Client: One isoleucine, on a strand of the TonB-dependent Receptor Plug Domain, meets all three binding loops of my nanobody.

The target is: MKARTLLISLLFISSGVMAQVADDDPVYVLDSVVVNQAAIGQVSPDRIGVITIAKGSKAVLKYGSQAENGVVYIETKPFARKRVNVLLSQESPAYDSLLRKYGSDSSFYFIVNGKPVTPTNETGLMTIDRKTFRSVRVISDKEVQDKYQVMDRKAGIVITSSED

The starting nanobody is: QVQLVESGGGLVQPGGSLRLSCAASGRGGSLSNFAILAWFRQAPGQGLEAVATIYTFIGNTYYADSVKGRFTISRDNSKNTLYLQMNSLRAEDTAVYYCAAARYRSSEYDYWGQGTLVTVSS

The predicted pose of the binder on its target:
Amino acid sequence: MKARTLLISLLFISSGVMAQVADDDPVYVLDSVVVNQAAIGQVSPDRIGVITIAKGSKAVLKYGSQAENGVVYIETKPFARKRVNVLLSQESPAYDSLLRKYGSDSSFYFIVNGKPVTPTNETGLMTIDRKTFRSVRVISDKEVQDKYQVMDRKAGIVITSSED
Amino acid sequence: QVQLVESGGGLVQPGGSLRLSCAASGRGGSLSNFAILAWFRQAPGQGLEAVATIYTFIGNTYYADSVKGRFTISRDNSKNTLYLQMNSLRAEDTAVYYCAAARYRSSEYDYWGQGTLVTVSS
């Protein structure tokens, strides 16, 4: 009799919990991979670069009916940075040449909409995508030194984007 | 303009409990509009430490190892308030505690409270 009671209890708990939690969840996409909540819970907040939400028929077409509750895109900082570098290289042969020459963007001084990018404020850079991007211009290390009083950079990267 | 205002700090004995509150207000200050809500602390002579975090879009929480099992982050959207329940307090928990909020399409915490002091002392 105790074993039958336990089976009934397990079935009741499983049905109630699964029905209430799963139906309302959006689709979660971490670094371009569809994931569950447990995978996102393992990502430390300090590693998160950008979080965005999308809704609409394109999301449902791409991800199925669960995307009617929305799609939450989560990008880690390295993923977001790589995505922006791909965009800038596609839009600027000068940038592409610099990136190939130095092997990374770590020696570049980024200025987005007139605002220098710092290690503690990377939002202006990591949030750039093809919809918001307007222009990119490479400036010399001498111009960086003269305008911004920054001495240890190989080039300046001046970006204009829309702020939505 | 979003404002975050902490309250509930004070003097408490070791082993005691305290509940911190962070009331959000202003245009765009609904807690449901933020992607990440967090509590930070700064002890004298130390840097900022992330203590507890909630990802609003999934409800998941993250805790520093030093507070895991003792502290609980929560929110009440109807009161537009973030909470930190602190139990089994230790002298090492003495710090100024700050609430912080990050918007969607942001890579940093955009809004910070002024801080509230918690002193754990016999």
């Amino acid at each position: 009799m105790k074993a039958r009671t336990l089976l009934i209890s397990l079935l009741f708990i499983s049905s109630g919990v699964m029905a209430q939690v799963a139906d309302d969840d959006p689709v979660y996409v971490l670094d371009s991979v569809v994931v569950n909540q447990a995978a996102i819970g393992q990502v430390s907040p300090d590693r998160i670069g950008v979080i965005t939400i999308a809704k609409g028929s394109k999301a449902v077409l791409k991800y199925g009916s669960q995307a009617e509750n929305g799609v939450v895109y989560i990008e880690t900082k390295p993923f977001a940075r790589k995505r922006v570098n791909v965009l800038l290289s596609q839009e600027s042969p000068a940038y592409d040449s610099l990136l190939r020459k130095y092997g990374s963007d770590s020696s570049f001084y980024f200025i987005v909409n007139g605002k220098p990018v710092t290690p503690t404020n990377e939002t202006g850079l990591m949030t750039i995508d093809r919809k918001t991007f307007r222009s990119v211009r490479v400036i010399s290390d001498k111009e960086v030194q003269d305008k911004y009083q920054v001495m240890d950079r190989k080039a300046g990267i001046v970006i204009t984007s829309s702020e939505d | 303009q979003v404002q975050l205002v902490e309250s509930g700090g004070g003097l408490v004995q070791p082993g005691g409990s305290l509940r911190l509150s962070c009331a959000a207000s202003g245009r765009g200050g609904s807690l449901s509009n933020f992607a990440i809500l967090a509590w930070f602390r700064q002890a004298p002579g130390q840097g900022l430490e992330a203590v507890a975090t909630i990802y609003t879009f999934i409800g998941n929480t993250y805790y520093a190892d030093s507070v895991k099992g003792r502290f609980t982050i929560s929110r009440d959207n109807s009161k537009n308030t973030l909470y930190l329940q602190m139990n089994s307090l230790r002298a090492e928990d003495t710090a100024v505690y700050y609430c912080a909020a990050a918007r969607y399409r942001s890579s940093e915490y955009d809004y910070w409270g002024q801080g509230t002091l918690v002193t754990v002392s016999s």

Consultant: That is target Ile51, numbering each chain sequentially rather than by an antibody scheme. All the structures and binding effects we discuss are computed, not measured.

Client: The first candidate is Ser107→Thr in CDR3. The serine touches target Gly49 and hydrogen-bonds to Thr123. Briefly, how does binding change?

Consultant: Predicted binding rises greatly, making this the running best. Threonine keeps the Thr123 bonds, adds one to target Glu122's backbone and packs against Glu122 and Met126, although binder Arg105 loses its salt bridge to target Asp129. The extra methyl probably fills space beside this helix.

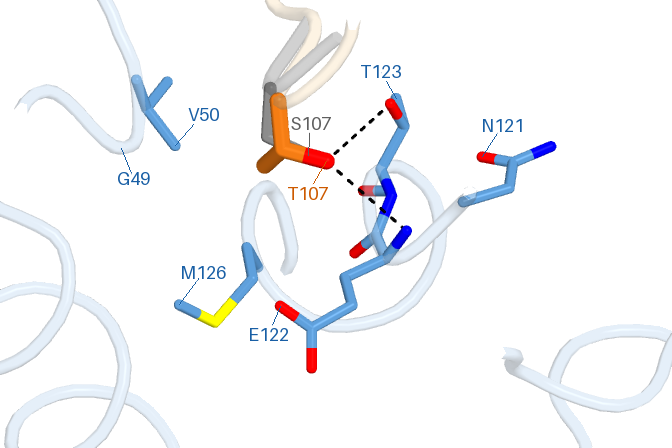
Ser107→Thr, with the old side chain gray, the new one orange, and target residues including Glu122, Thr123 and Met126 blue. Only one of the repeated predictions is pictured each time, with dashes for its possible hydrogen bonds; the text counts only contacts that most of the models share.

Client: CDR2's Phe57 rests against target Ile40, Ile51, Val72 and Ile74. Does Phe57→Glu sacrifice binding strength?

Consultant: Yes, the predicted loss is large, and no reliable bound arrangement emerges. Burying a charge among those hydrophobic side chains is probably too costly.

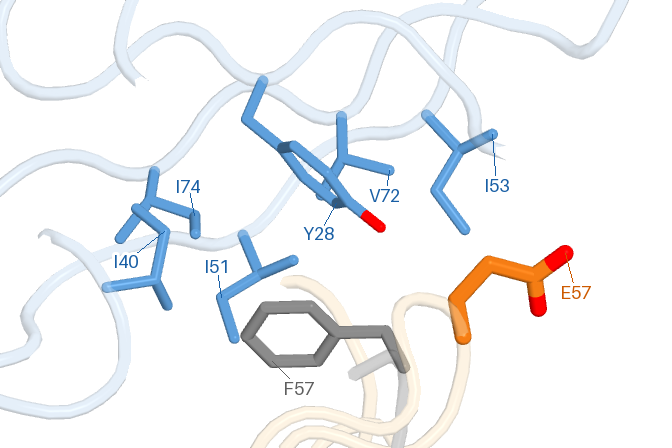
Phe57→Glu beside target Ile40, Ile51, Val72 and Ile74.

Client: Its neighbour Ile58 contacts target Tyr28, Gln37 and Ile40. How does Ile58→Leu affect the favourability of binding?

Consultant: Computed favourability drops sharply. There is no dependable placement to inspect, but since leucine is equally large and oily, isoleucine's branching may be what fits.

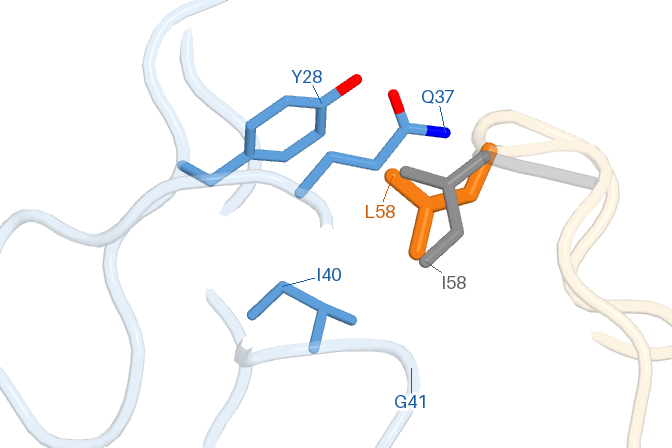
Ile58→Leu near target Tyr28, Gln37 and Ile40.

Client: CDR3's Glu108 touches target Asn121 and hydrogen-bonds to Thr123. Suppose Glu108→Asp were present. Would the binder be poorer?

Consultant: Yes, much poorer in the prediction, with its position on the target uncertain. Aspartate keeps the charge but may be too short to reach those partners.

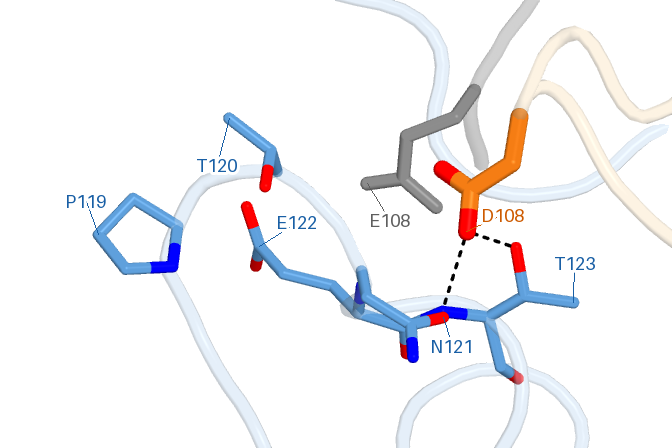
Glu108→Asp with target Asn121, Glu122 and Thr123.

Client: CDR2's Asn60 only grazes target Gln37 and Gly41. What does Asn60→Gln do?

Consultant: It boosts predicted binding and joins Thr107 in the running best. Glutamine settles against Gly41, probably because its extra methylene spans the gap to the helix.

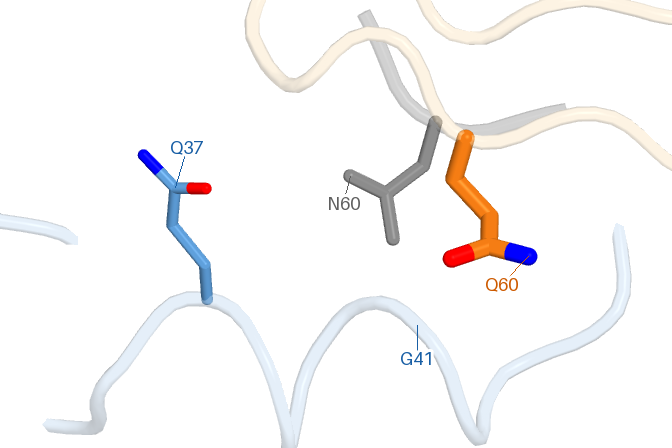
Asn60→Gln alongside target Gln37 and Gly41.

Client: Binder Glu108 now just leans on target Asn121. Does Glu108→Leu cost strength?

Consultant: Yes, modelled strength falls steeply. Leucine's backbone bonds to target Thr123 and the Arg105 salt bridge returns, but binder Thr107 loses target Glu122. Together with the aspartate result, this suggests that both glutamate's length and its polar tip matter.

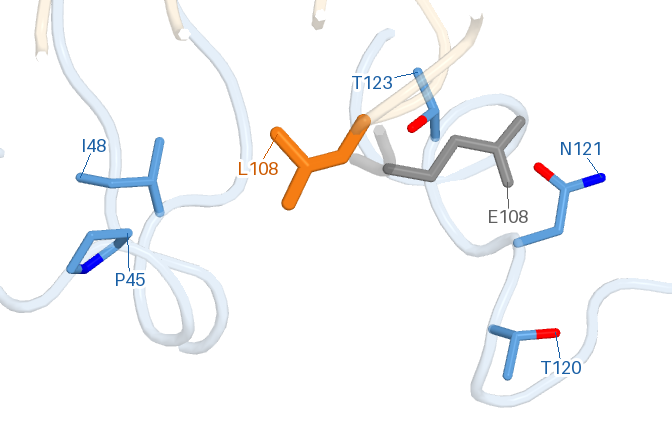
Glu108→Leu near target Thr120, Asn121 and Thr123.

Client: CDR2's Tyr62 bonds to the backbone of target Gly41 and Val43 and lies against Ser44 and Pro45. How favourable is binding with Tyr62→Glu?

Consultant: Far less so, by prediction, and no trustworthy complex results. Glutamate lacks the ring and cannot donate a hydrogen bond to backbone carbonyls, either of which could explain it.

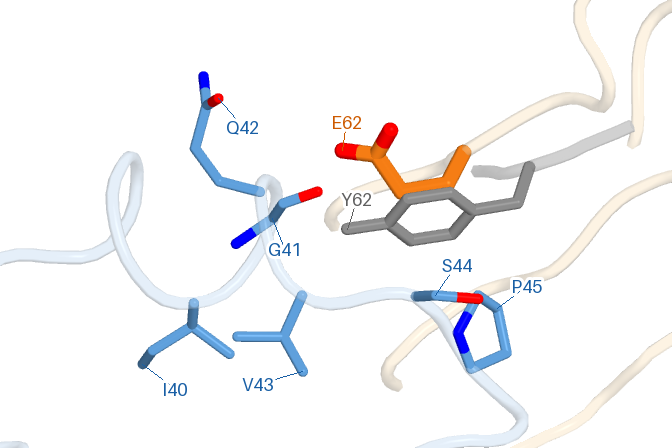
Tyr62→Glu with target Gly41, Val43, Ser44 and Pro45.

Client: CDR3's Ala102 has no consistent contact with the target. Would Ala102→Arg make a poorer binder?

Consultant: No, a better one is predicted, and this candidate becomes the running best. Arginine packs against target Ile48 and bonds to the backbone of Ile48 and Gly49. Its length apparently brings hydrogen-bond donors within reach.

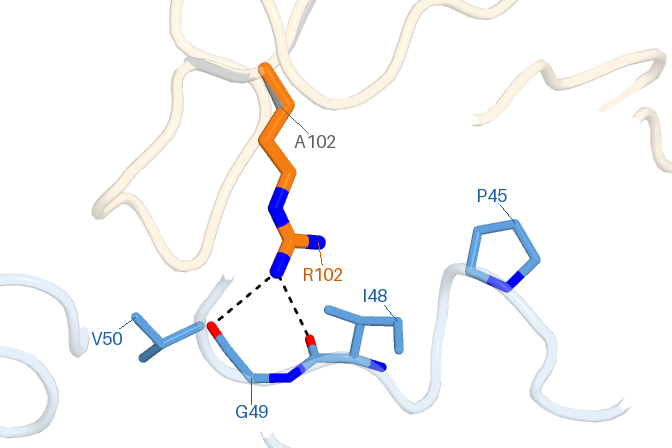
Ala102→Arg beside target Ile48 and Gly49.

Client: Nearby, binder Tyr104 covers target Ile51 and Ile53. How does Tyr104→Leu change binding?

Consultant: It erodes predicted binding. Leucine touches both isoleucines too, so the contacts alone don't explain the loss. A broad ring may cover them better.

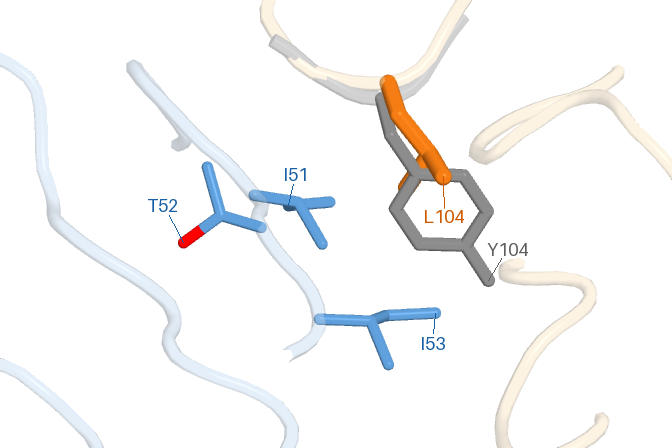
Tyr104→Leu with target Ile51, Thr52 and Ile53.

Client: Binder Arg102 now engages target Ile48 and Gly49. Does Arg102→Pro give up strength?

Consultant: Yes, a great deal in the prediction, leaving no credible binding geometry. Proline cannot supply arginine's hydrogen bonds and, since alanine allows a modelled complex without them, may also distort CDR3.

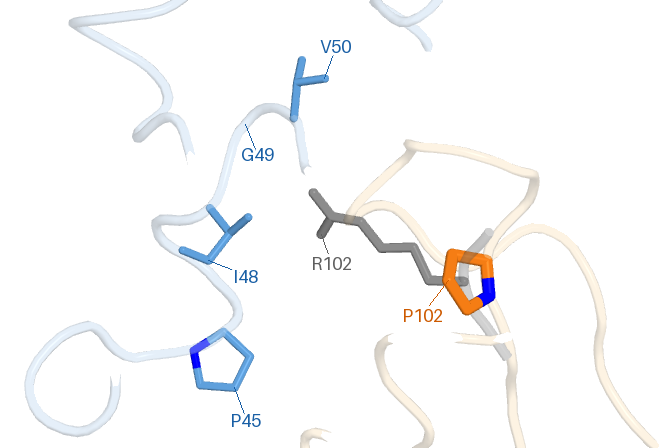
Arg102→Pro, laid onto the earlier design's pose, near target Ile48 and Gly49.

Client: CDR3's Ser106 merely brushes target Gly49 and Thr123. How does Ser106→Lys affect favourability?

Consultant: Computed favourability is about the same, so serine stays. Lysine skims the same residues, and binder Glu108 gains a hydrogen bond to target Asn121. Side chain 106 probably faces mostly solvent.

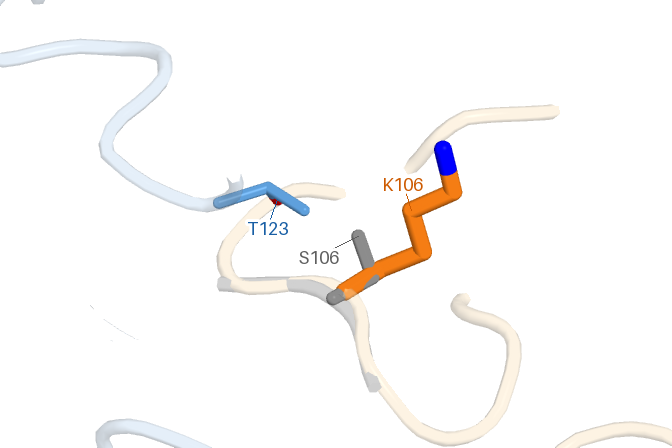
Ser106→Lys beside target Thr123.

Client: CDR1's Gly29 makes no lasting target contact. With Gly29→Ser, would the binder be poorer?

Consultant: No, it is expected to be about as good, and the running best is unchanged. Serine finds no steady partner either, presumably being too far away.

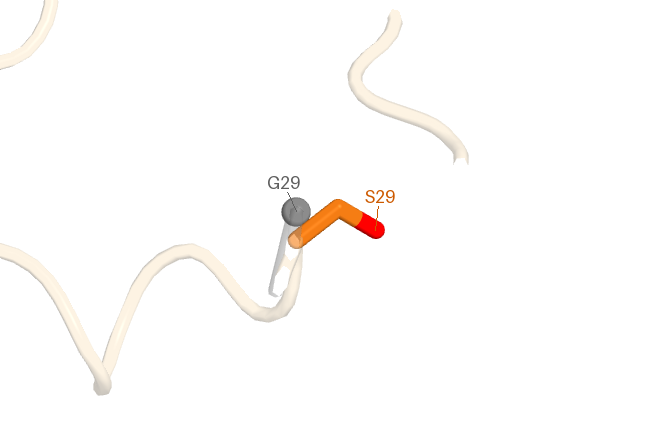
Gly29→Ser, with no target residue close enough to draw.

Client: Back at binder Tyr104, over target Ile51 and Ile53, what does Tyr104→Val do?

Consultant: It severely weakens predicted binding. Valine scarcely reaches either isoleucine. The decline from tyrosine through leucine to valine suggests that size matters here.

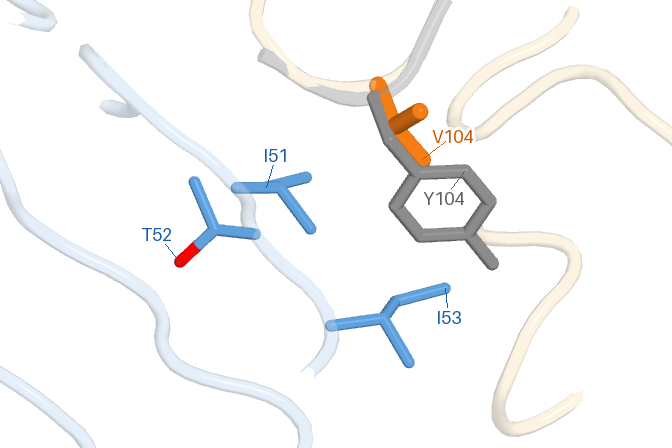
Tyr104→Val near target Ile51, Thr52 and Ile53.

Client: CDR3's Arg105 pairs backbone to backbone with target Ile51 and touches Thr52 and Thr127. Does Arg105→Tyr sacrifice strength?

Consultant: No, predicted strength is roughly preserved, though arginine stays. Tyrosine keeps the pairing and the Thr52 contact, trading Thr127 for a bond to target Ile53's backbone. The main chain seems to matter most here.

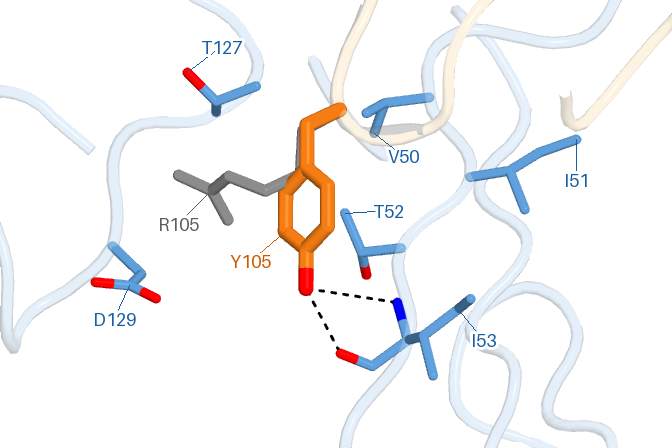
Arg105→Tyr with target Ile51, Thr52, Ile53 and Thr127.

Client: Binder Phe57 now nestles among target Tyr28, Ile40, Ile51, Val72 and Ile74. What happens to favourability with Phe57→Tyr?

Consultant: It goes down in the prediction. The ring shifts to target Pro26, Ile53 and Val72, with a bond to Asn69's backbone, while binder Tyr55 loses target Ile40, Val43 and Pro45. The hydroxyl probably needs a polar partner and draws the ring out of place.

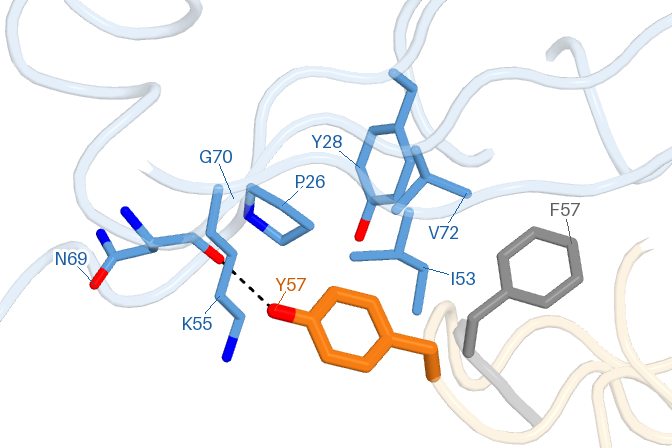
Phe57→Tyr among target Pro26, Ile53, Asn69 and Val72.

Client: Which design is best overall?

Consultant: The one with the mutations Ser107→Thr, Asn60→Gln and Ala102→Arg. It is predicted to bind far better than the start, with a confidently modelled interface.

Its sequence is: QVQLVESGGGLVQPGGSLRLSCAASGRGGSLSNFAILAWFRQAPGQGLEAVATIYTFIGQTYYADSVKGRFTISRDNSKNTLYLQMNSLRAEDTAVYYCAARRYRSTEYDYWGQGTLVTVSS

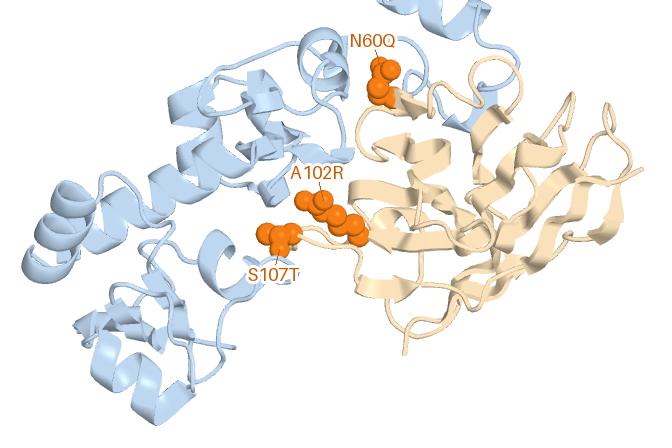
The final complex, with the target pale blue, the binder pale orange, and binder Gln60, Arg102 and Thr107 as orange spheres.

Client: So what does this target want from a binder?

Consultant: The predictions favour closely fitted hydrophobic side chains around target Ile40, Ile51 and Ile53: phenylalanine at binder position 57, isoleucine at 58 and a large ring at 104. They also favour hydrogen bonds to the target's backbone, from binder Tyr55, Tyr62, Arg102 and Thr107 and the main chain at 105. Glutamine at 60 and glutamate at 108 appear to supply useful reach, while 29, 106 and the side chain at 105 tolerate the changes tried.

They disfavour negative charge at 57 or 62, a hydroxyl at 57, proline at 102, smaller side chains at 104 and leucine at 108. Even conservative swaps, such as leucine at 58 or aspartate at 108, carry a large predicted cost.